User: The target is antibiotic biosynthesis monooxygenase from Microcystis: MIYVMAAIKANDGQREELIEAFREILPFVRAKTGCLEYGLSIHLESGLEGQAAYDENVVTIVEKWVDLDALKAHINDPQYQDWFEQVWPLMADASMQILTAID

The starting design is a 75-residue minibinder: SPEDRRRANRLIERLHRMFAPAPPEQYAKQFRAFVKFFAVAMTDLEKEVLRRLAAGLARSPEAFRATLDRLYAER

Folding the sequences together gives this model.
């Protein structure tokens, strides 16, 4: 079981355009073999102590994959890579945490 | 391997297209974002392509472009 937290920072003023681009690919990614979850989220100002710094321009993709091979097959899919090629000018920065379940 | 070479050539072609319209002042930002998304799934040969481009970028945007154009021409 693999969890992915992909934090993508949009260019100033382009967050909604970035969100719309991700909405277009959601059904395609969710249909892939081994994709268990693939969802769009943004930061929430919860008021809870210990919350990391709020950034209104960050869109976070929360993903769940059956294994690392499924995740790698997704990343290597030419259709996904074609989509990324069109979308990446909207991105100012990105980070990815890839986690494995240990419980 | 022949498959690893084909993948590296496809990567070079994709990067050449992606950076063709990009202004030089954005190369560092855009290249870092690409690496963060895709490096996890790359072969050693693909990572070597990225390493050469990173070395060029550390020198200048012009060196980055020249390296990319050379990789494209030699594939």
């Amino acid at each position: 079981m693999i969890y992915v937290m992909a934090a993508i920072k949009a260019n100033d003023g382009q967050r909604e355009e970035l969100i719309e681009a991700f909405r277009e690919i959601l059904p395609f990614v969710r249909a892939k073999t081994g994709c268990l979850e693939y969802g769009l989220s943004i930061h929430l100002e919860s008021g809870l102590e210990g919350q990391a710094a709020y950034d209104e321009n960050v869109v976070t993709i929360v993903e769940k994959w059956v294994d690392l091979d499924a995740l790698k097959a997704h990343i290597n899919d030419p259709q996904y890579q074609d989509w990324f090629e069109q979308v990446w000018p909207l991105m100012a920065d990105a980070s990815m945490q890839i986690l494995t379940a240990i419980d | 391997s022949p498959e690893d070479r084909r993948r590296a050539n496809r990567l070079i072609e994709r990067l050449h297209r992606m950076f063709a319209p990009a202004p030089p002042e954005q190369y560092a930002k855009q290249f870092r974002a690409f690496v963060k998304f895709f490096a996890v799934a790359m072969t050693d040969l693909e990572k070597e392509v990225l390493r050469r481009l990173a070395a060029g970028l550390a020198r200048s945007p012009e060196a980055f472009r020249a390296t990319l154009d050379r990789l494209y021409a030699e594939r």

How does it sit on the target?

Reply: It binds in the model mainly through two helices. On helix 1, Arg14 and Arg17 form salt bridges with the target's Asp82/Glu85 patch, while Met18 and Phe19 lean on target Trp88. On helix 2, Phe37 and Phe38 cover a hydrophobic surface around target Phe84. Every structure and binding outcome here comes from computation rather than experiment.

User: Binder Lys36, on helix 2, hydrogen-bonds to the backbone of target Ala94. Does K36N compromise recognition of the target?

Reply: No, predicted recognition improves, and this variant becomes the parent sequence. Asn36 only grazes target Ala94 and Met96, while binder Arg14 gains a hydrogen bond to target Gln81. The local contacts do not explain the gain.

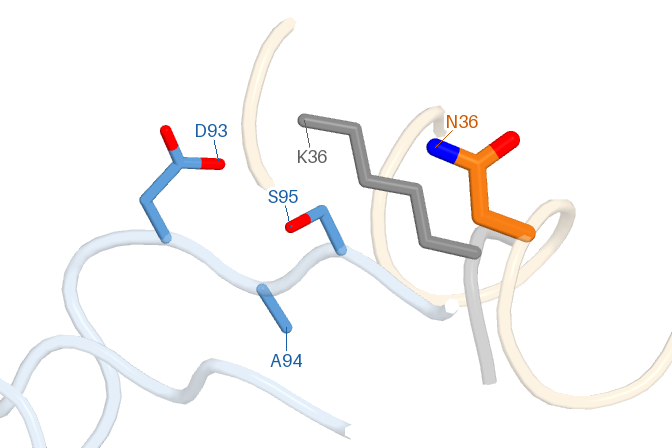
K36N beside target Asp93, Ala94 and Ser95, with the old side chain gray, the new one orange and target residues blue. Each close-up shows one of several predicted models, with close polar atoms joined by dashes; a bond that most other predictions lack is treated as absent in the text.

User: Binder Gln30, on helix 2, rests against target Trp88. What does Q30K do to the interaction?

Reply: It greatly tightens the predicted interaction and joins the parent sequence. Lys30 still lies against Trp88 and adds hydrogen bonds to the target backbone at Trp88 and Met91. Binder Ala33, Phe34 and Phe37 also gain packing. Lysine probably has the reach to offer its amine to backbone carbonyls, helping seat the helix.

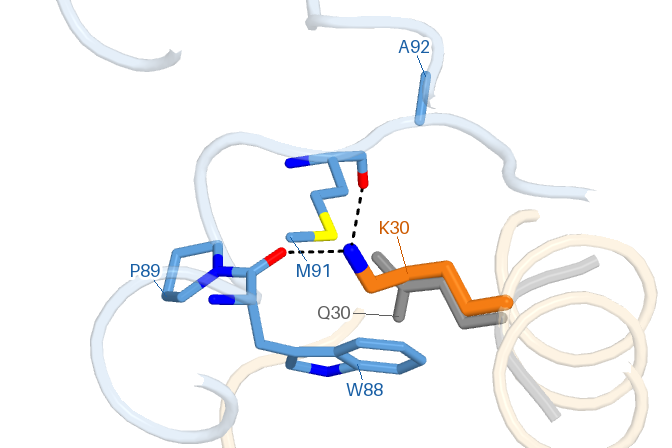
Q30K beside target Trp88, Pro89, Met91 and Ala92.

User: Given those backbone bonds from binder Lys30, is K30D bad news for binding?

Reply: Yes, predicted binding is far worse. Asp30 touches target Trp88, but both bonds vanish, as does the backbone bond from binder Met18 to Trp88. A short, negative side chain is probably a poor partner for carbonyl oxygens.

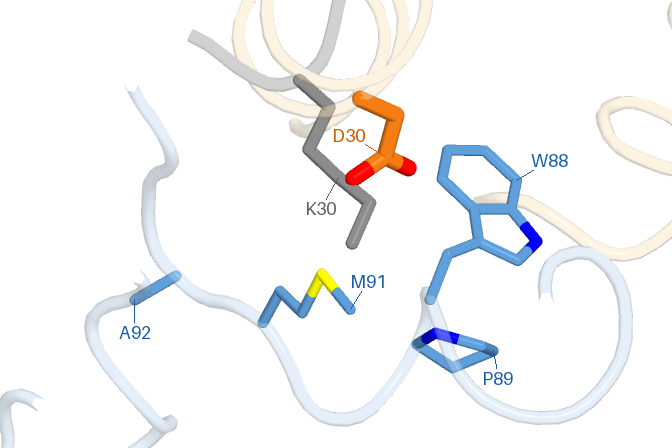
K30D beside target Trp88 and Met91.

User: Binder Phe38, on helix 2, nestles against target Ile75, Tyr80 and Phe84. F38Y: keep or toss?

Reply: Toss; modelled binding worsens sharply. Tyr38 contacts target Gln81 and Phe84 but leaves Ile75 and Tyr80. The added hydroxyl may not fit that hydrophobic spot, displacing the ring.

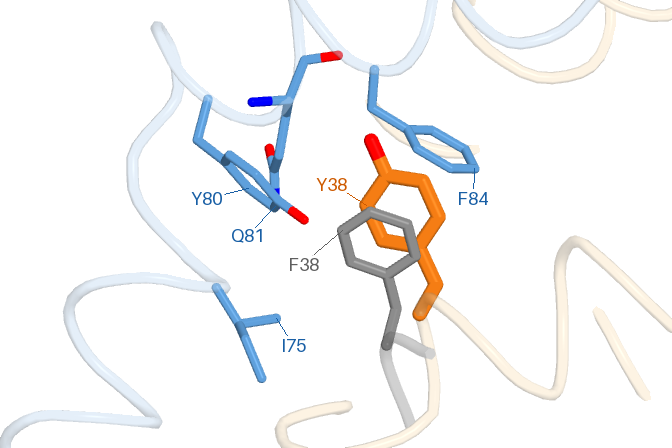
F38Y among target Ile75, Tyr80, Gln81 and Phe84.

User: K30W replaces the binder lysine that bonds to the backbone of target Trp88 and Met91. Would you keep this variant or drop it?

Reply: Drop it; predicted binding suffers badly. Trp30 lies against target Trp88 and Pro89 but makes neither bond. As with aspartate, packing apparently cannot replace the lysine's amine.

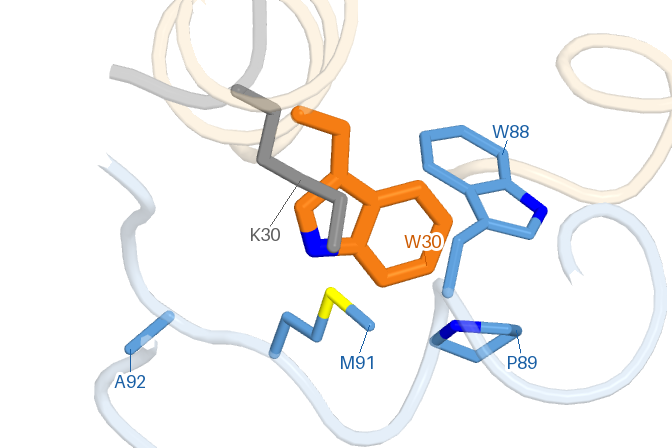
K30W beside target Trp88, Pro89 and Met91.

User: Binder Phe37, on helix 2, touches target Ala6, Ile8, Phe84 and Ala94. Does F37M compromise recognition?

Reply: No, computed recognition improves greatly, so the mutation enters the parent sequence. Met37 gives up target Ala6, keeps the other partners and adds Ser95 and Met96. A flexible hydrophobic chain probably follows the target's strands better than a rigid ring.

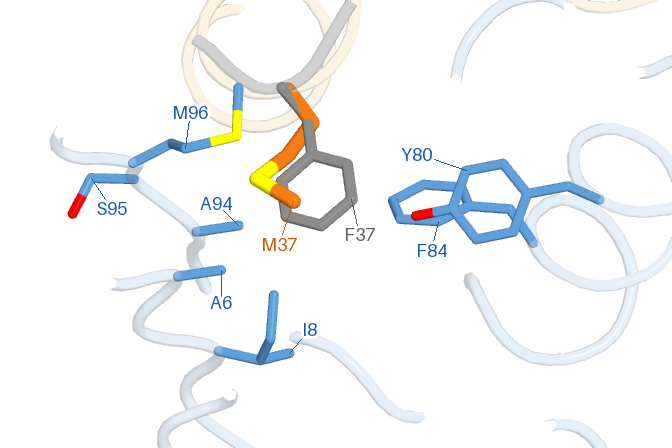
F37M among target Ala6, Ile8, Phe84, Ala94, Ser95 and Met96.

User: Binder Arg7, on helix 1, hydrogen-bonds to target Asn76. Say what R7T does to the interaction.

Reply: Nothing notable; the predicted interaction holds. Thr7 makes no lasting target contact, suggesting that the bond contributes little. The parent sequence retains Arg7.

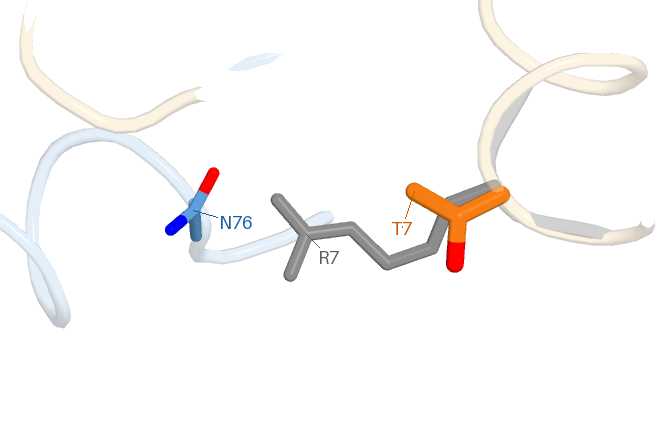
R7T near target Asn76.

User: Binder Met18, on helix 1, lies against target Phe84, Glu85 and Trp88, and its backbone hydrogen-bonds to Trp88. Is M18Y bad news?

Reply: Yes, binding is expected to be much weaker. Tyr18 touches only target Trp88 and Pro89, without the backbone bond, and binder Arg14 loses its bond to target Gln81. The ring seems too bulky for the space methionine occupies.

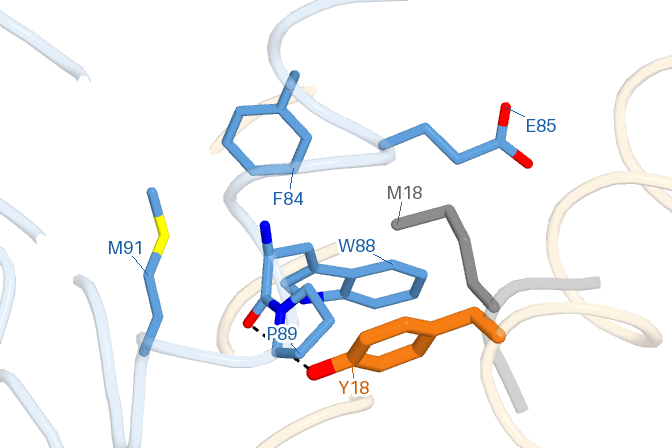
M18Y beside target Phe84, Glu85, Trp88 and Pro89.

User: Binder Arg14, on helix 1, forms salt bridges with target Asp82 and Glu85, rests on Gln81 and bonds to its backbone. R14Q: keep or toss, binding-wise?

Reply: Toss; predicted binding worsens. Gln14 preserves the backbone bond but loses the salt bridges and the packing, so this acidic patch likely favors a positive charge.

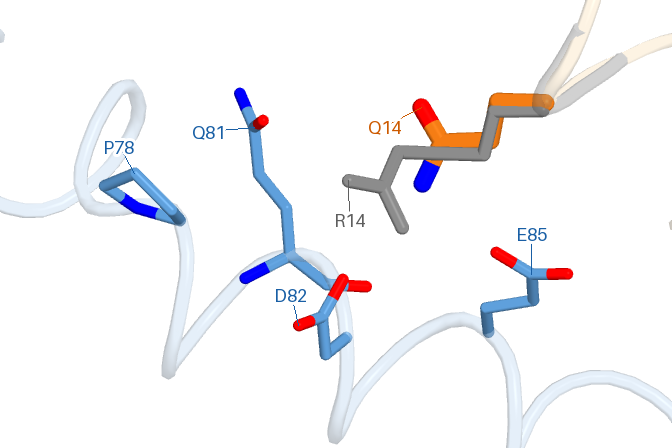
R14Q beside target Gln81, Asp82 and Glu85.

User: F38L changes the binder ring that contacts target Ile75, Tyr80 and Phe84. Would you keep it or drop it?

Reply: Drop it; computed binding falls steeply. Leu38 reaches only Phe84, and binder Met37 loses target Ser95 and Met96. Together with the tyrosine variant, this suggests the site needs both phenylalanine's size and its nonpolar tip.

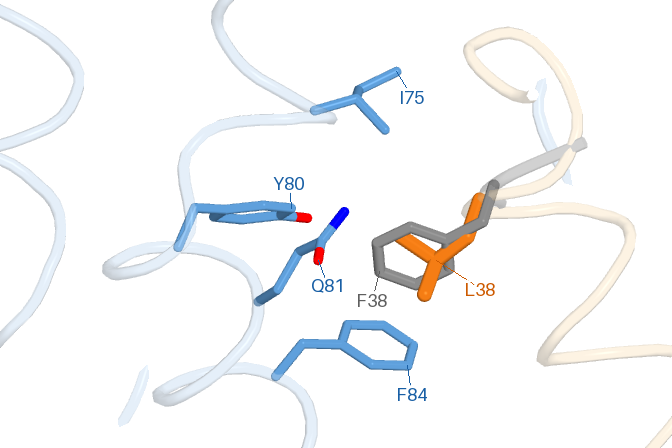
F38L among target Ile75, Tyr80 and Phe84.

User: Binder Arg14 engages target Gln81, Asp82 and Glu85. Does R14F compromise recognition?

Reply: Yes, predicted recognition is severely compromised. Phe14 merely rests on target Glu85, and binder Arg17 and Met18 stop packing there. Unlike glutamine, it loses the backbone bond as well as the charge, which may explain the larger cost.

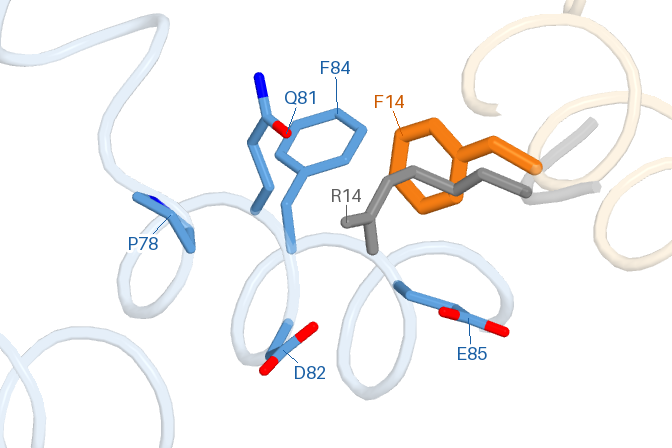
R14F beside target Gln81, Asp82 and Glu85.

User: Binder Phe19, on helix 1, leans on target Trp88. What does F19Y do to the interaction?

Reply: It loosens the modelled interaction. Tyr19 still touches Trp88, but the backbone of binder Met18 loses its bond to that residue. The hydroxyl may subtly shift the fit around the tryptophan.

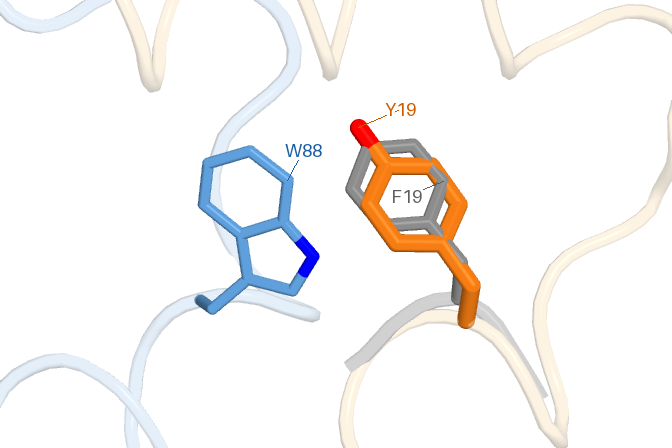
F19Y beside target Trp88.

User: Binder Ala41, in the loop after helix 2, touches target Lys72 and Ile75, and its backbone bonds to Asn76. Is A41R bad news for binding?

Reply: Yes, the prediction is far worse. The variant cannot be placed reliably on the target, so its contacts are unknown. Crowding, or repulsion from target Lys72, is possible but speculative.

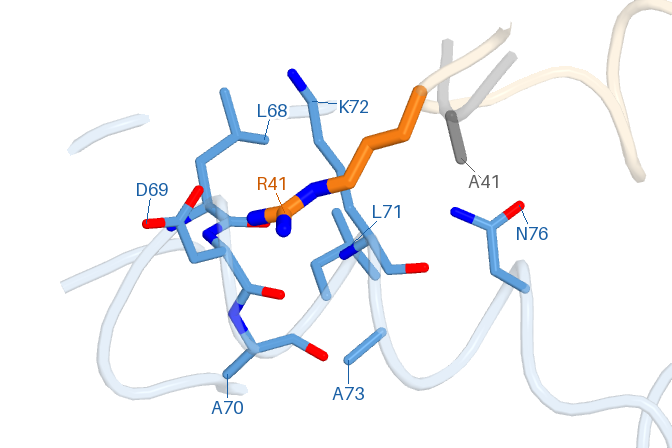
A41R laid onto the parent sequence's pose, near target Asp69, Lys72, Ala73 and Asn76.

User: Binder Lys29, on helix 2, lies against target Ala92 and Asp93. K29H: keep or toss?

Reply: Either; predicted binding is about the same, and Lys29 stays. His29 only brushes those residues, so that packing seems dispensable.

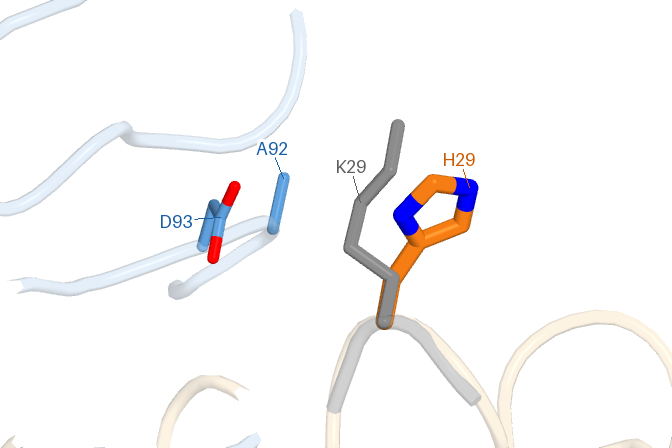
K29H near target Ala92 and Asp93.

User: K29N replaces that same binder lysine beside target Ala92 and Asp93. Would you keep this variant or drop it?

Reply: Either way; expected binding hardly shifts, and the parent sequence stands. Asn29 scarcely reaches the pair, and binder Met37 loses target Ser95 and Met96 without evident cost. Position 29 again looks peripheral.

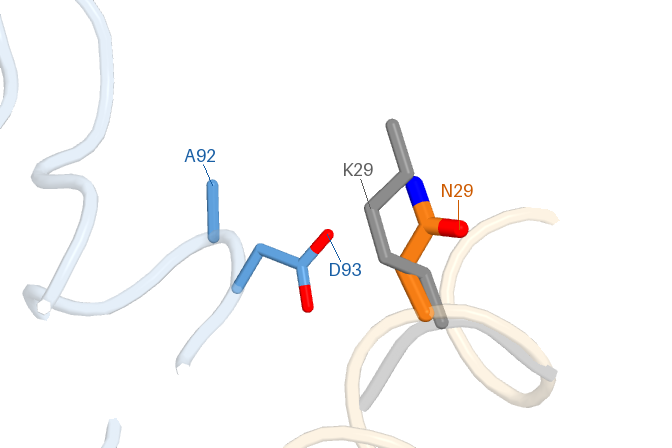
K29N near target Ala92 and Asp93.

User: Binder Glu48, on helix 3, has no persistent target contact. Does E48R compromise recognition?

Reply: No, predicted recognition is essentially unaffected, and Glu48 stays. Arg48 also makes no stable contact, probably sitting too far away for the charge reversal to matter.

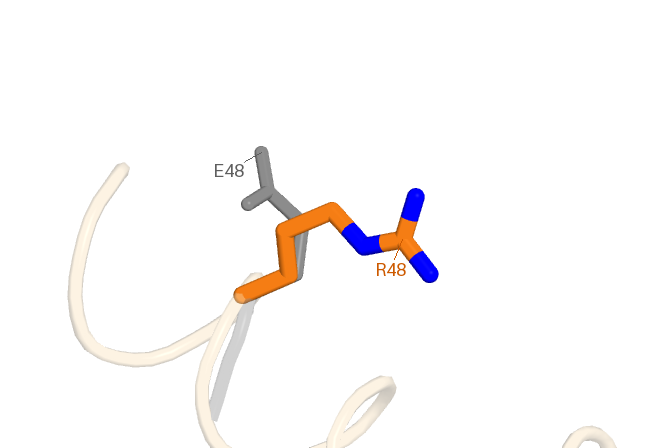
E48R, with no target residue close enough to be drawn.

User: Which design is best overall?

Reply: The Q30K/K36N/F37M variant, which has a confidently modelled interface and is predicted to bind far better than the start: SPEDRRRANRLIERLHRMFAPAPPEQYAKKFRAFVNMFAVAMTDLEKEVLRRLAAGLARSPEAFRATLDRLYAER

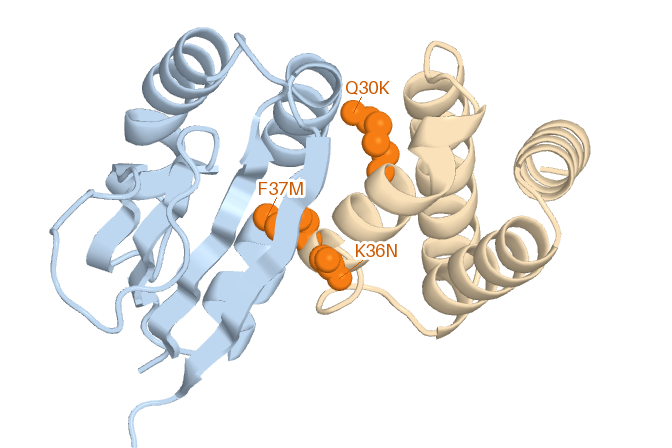
The whole final complex, with the target pale blue, the binder pale orange and the side chains changed by Q30K/K36N/F37M as orange spheres.

User: What does this target want from a binder?

Reply: The predictions favor a closely fitted hydrophobic center. Flexible Met37 on the binder spans target Ile8, Phe84 and the strand around Ala94, while binder Phe38 fits against target Ile75, Tyr80 and Phe84. Binder Met18 and Phe19 pack around target Trp88.

They also favor long, positive side chains at two binder positions: Lys30, to reach the target backbone at Trp88 and Met91, and Arg14, to pair with target Asp82 and Glu85. Asparagine is preferred to lysine at binder position 36, for unclear reasons, though in the final model it bonds to the backbone of target Ala94.

Binder positions 7, 29 and 48 tolerate the mutations tried. The predictions argue against tyrosine at 18, 19 or 38, leucine at 38, arginine in place of the small Ala41, and giving up the charged hydrogen-bond donors at 14 and 30.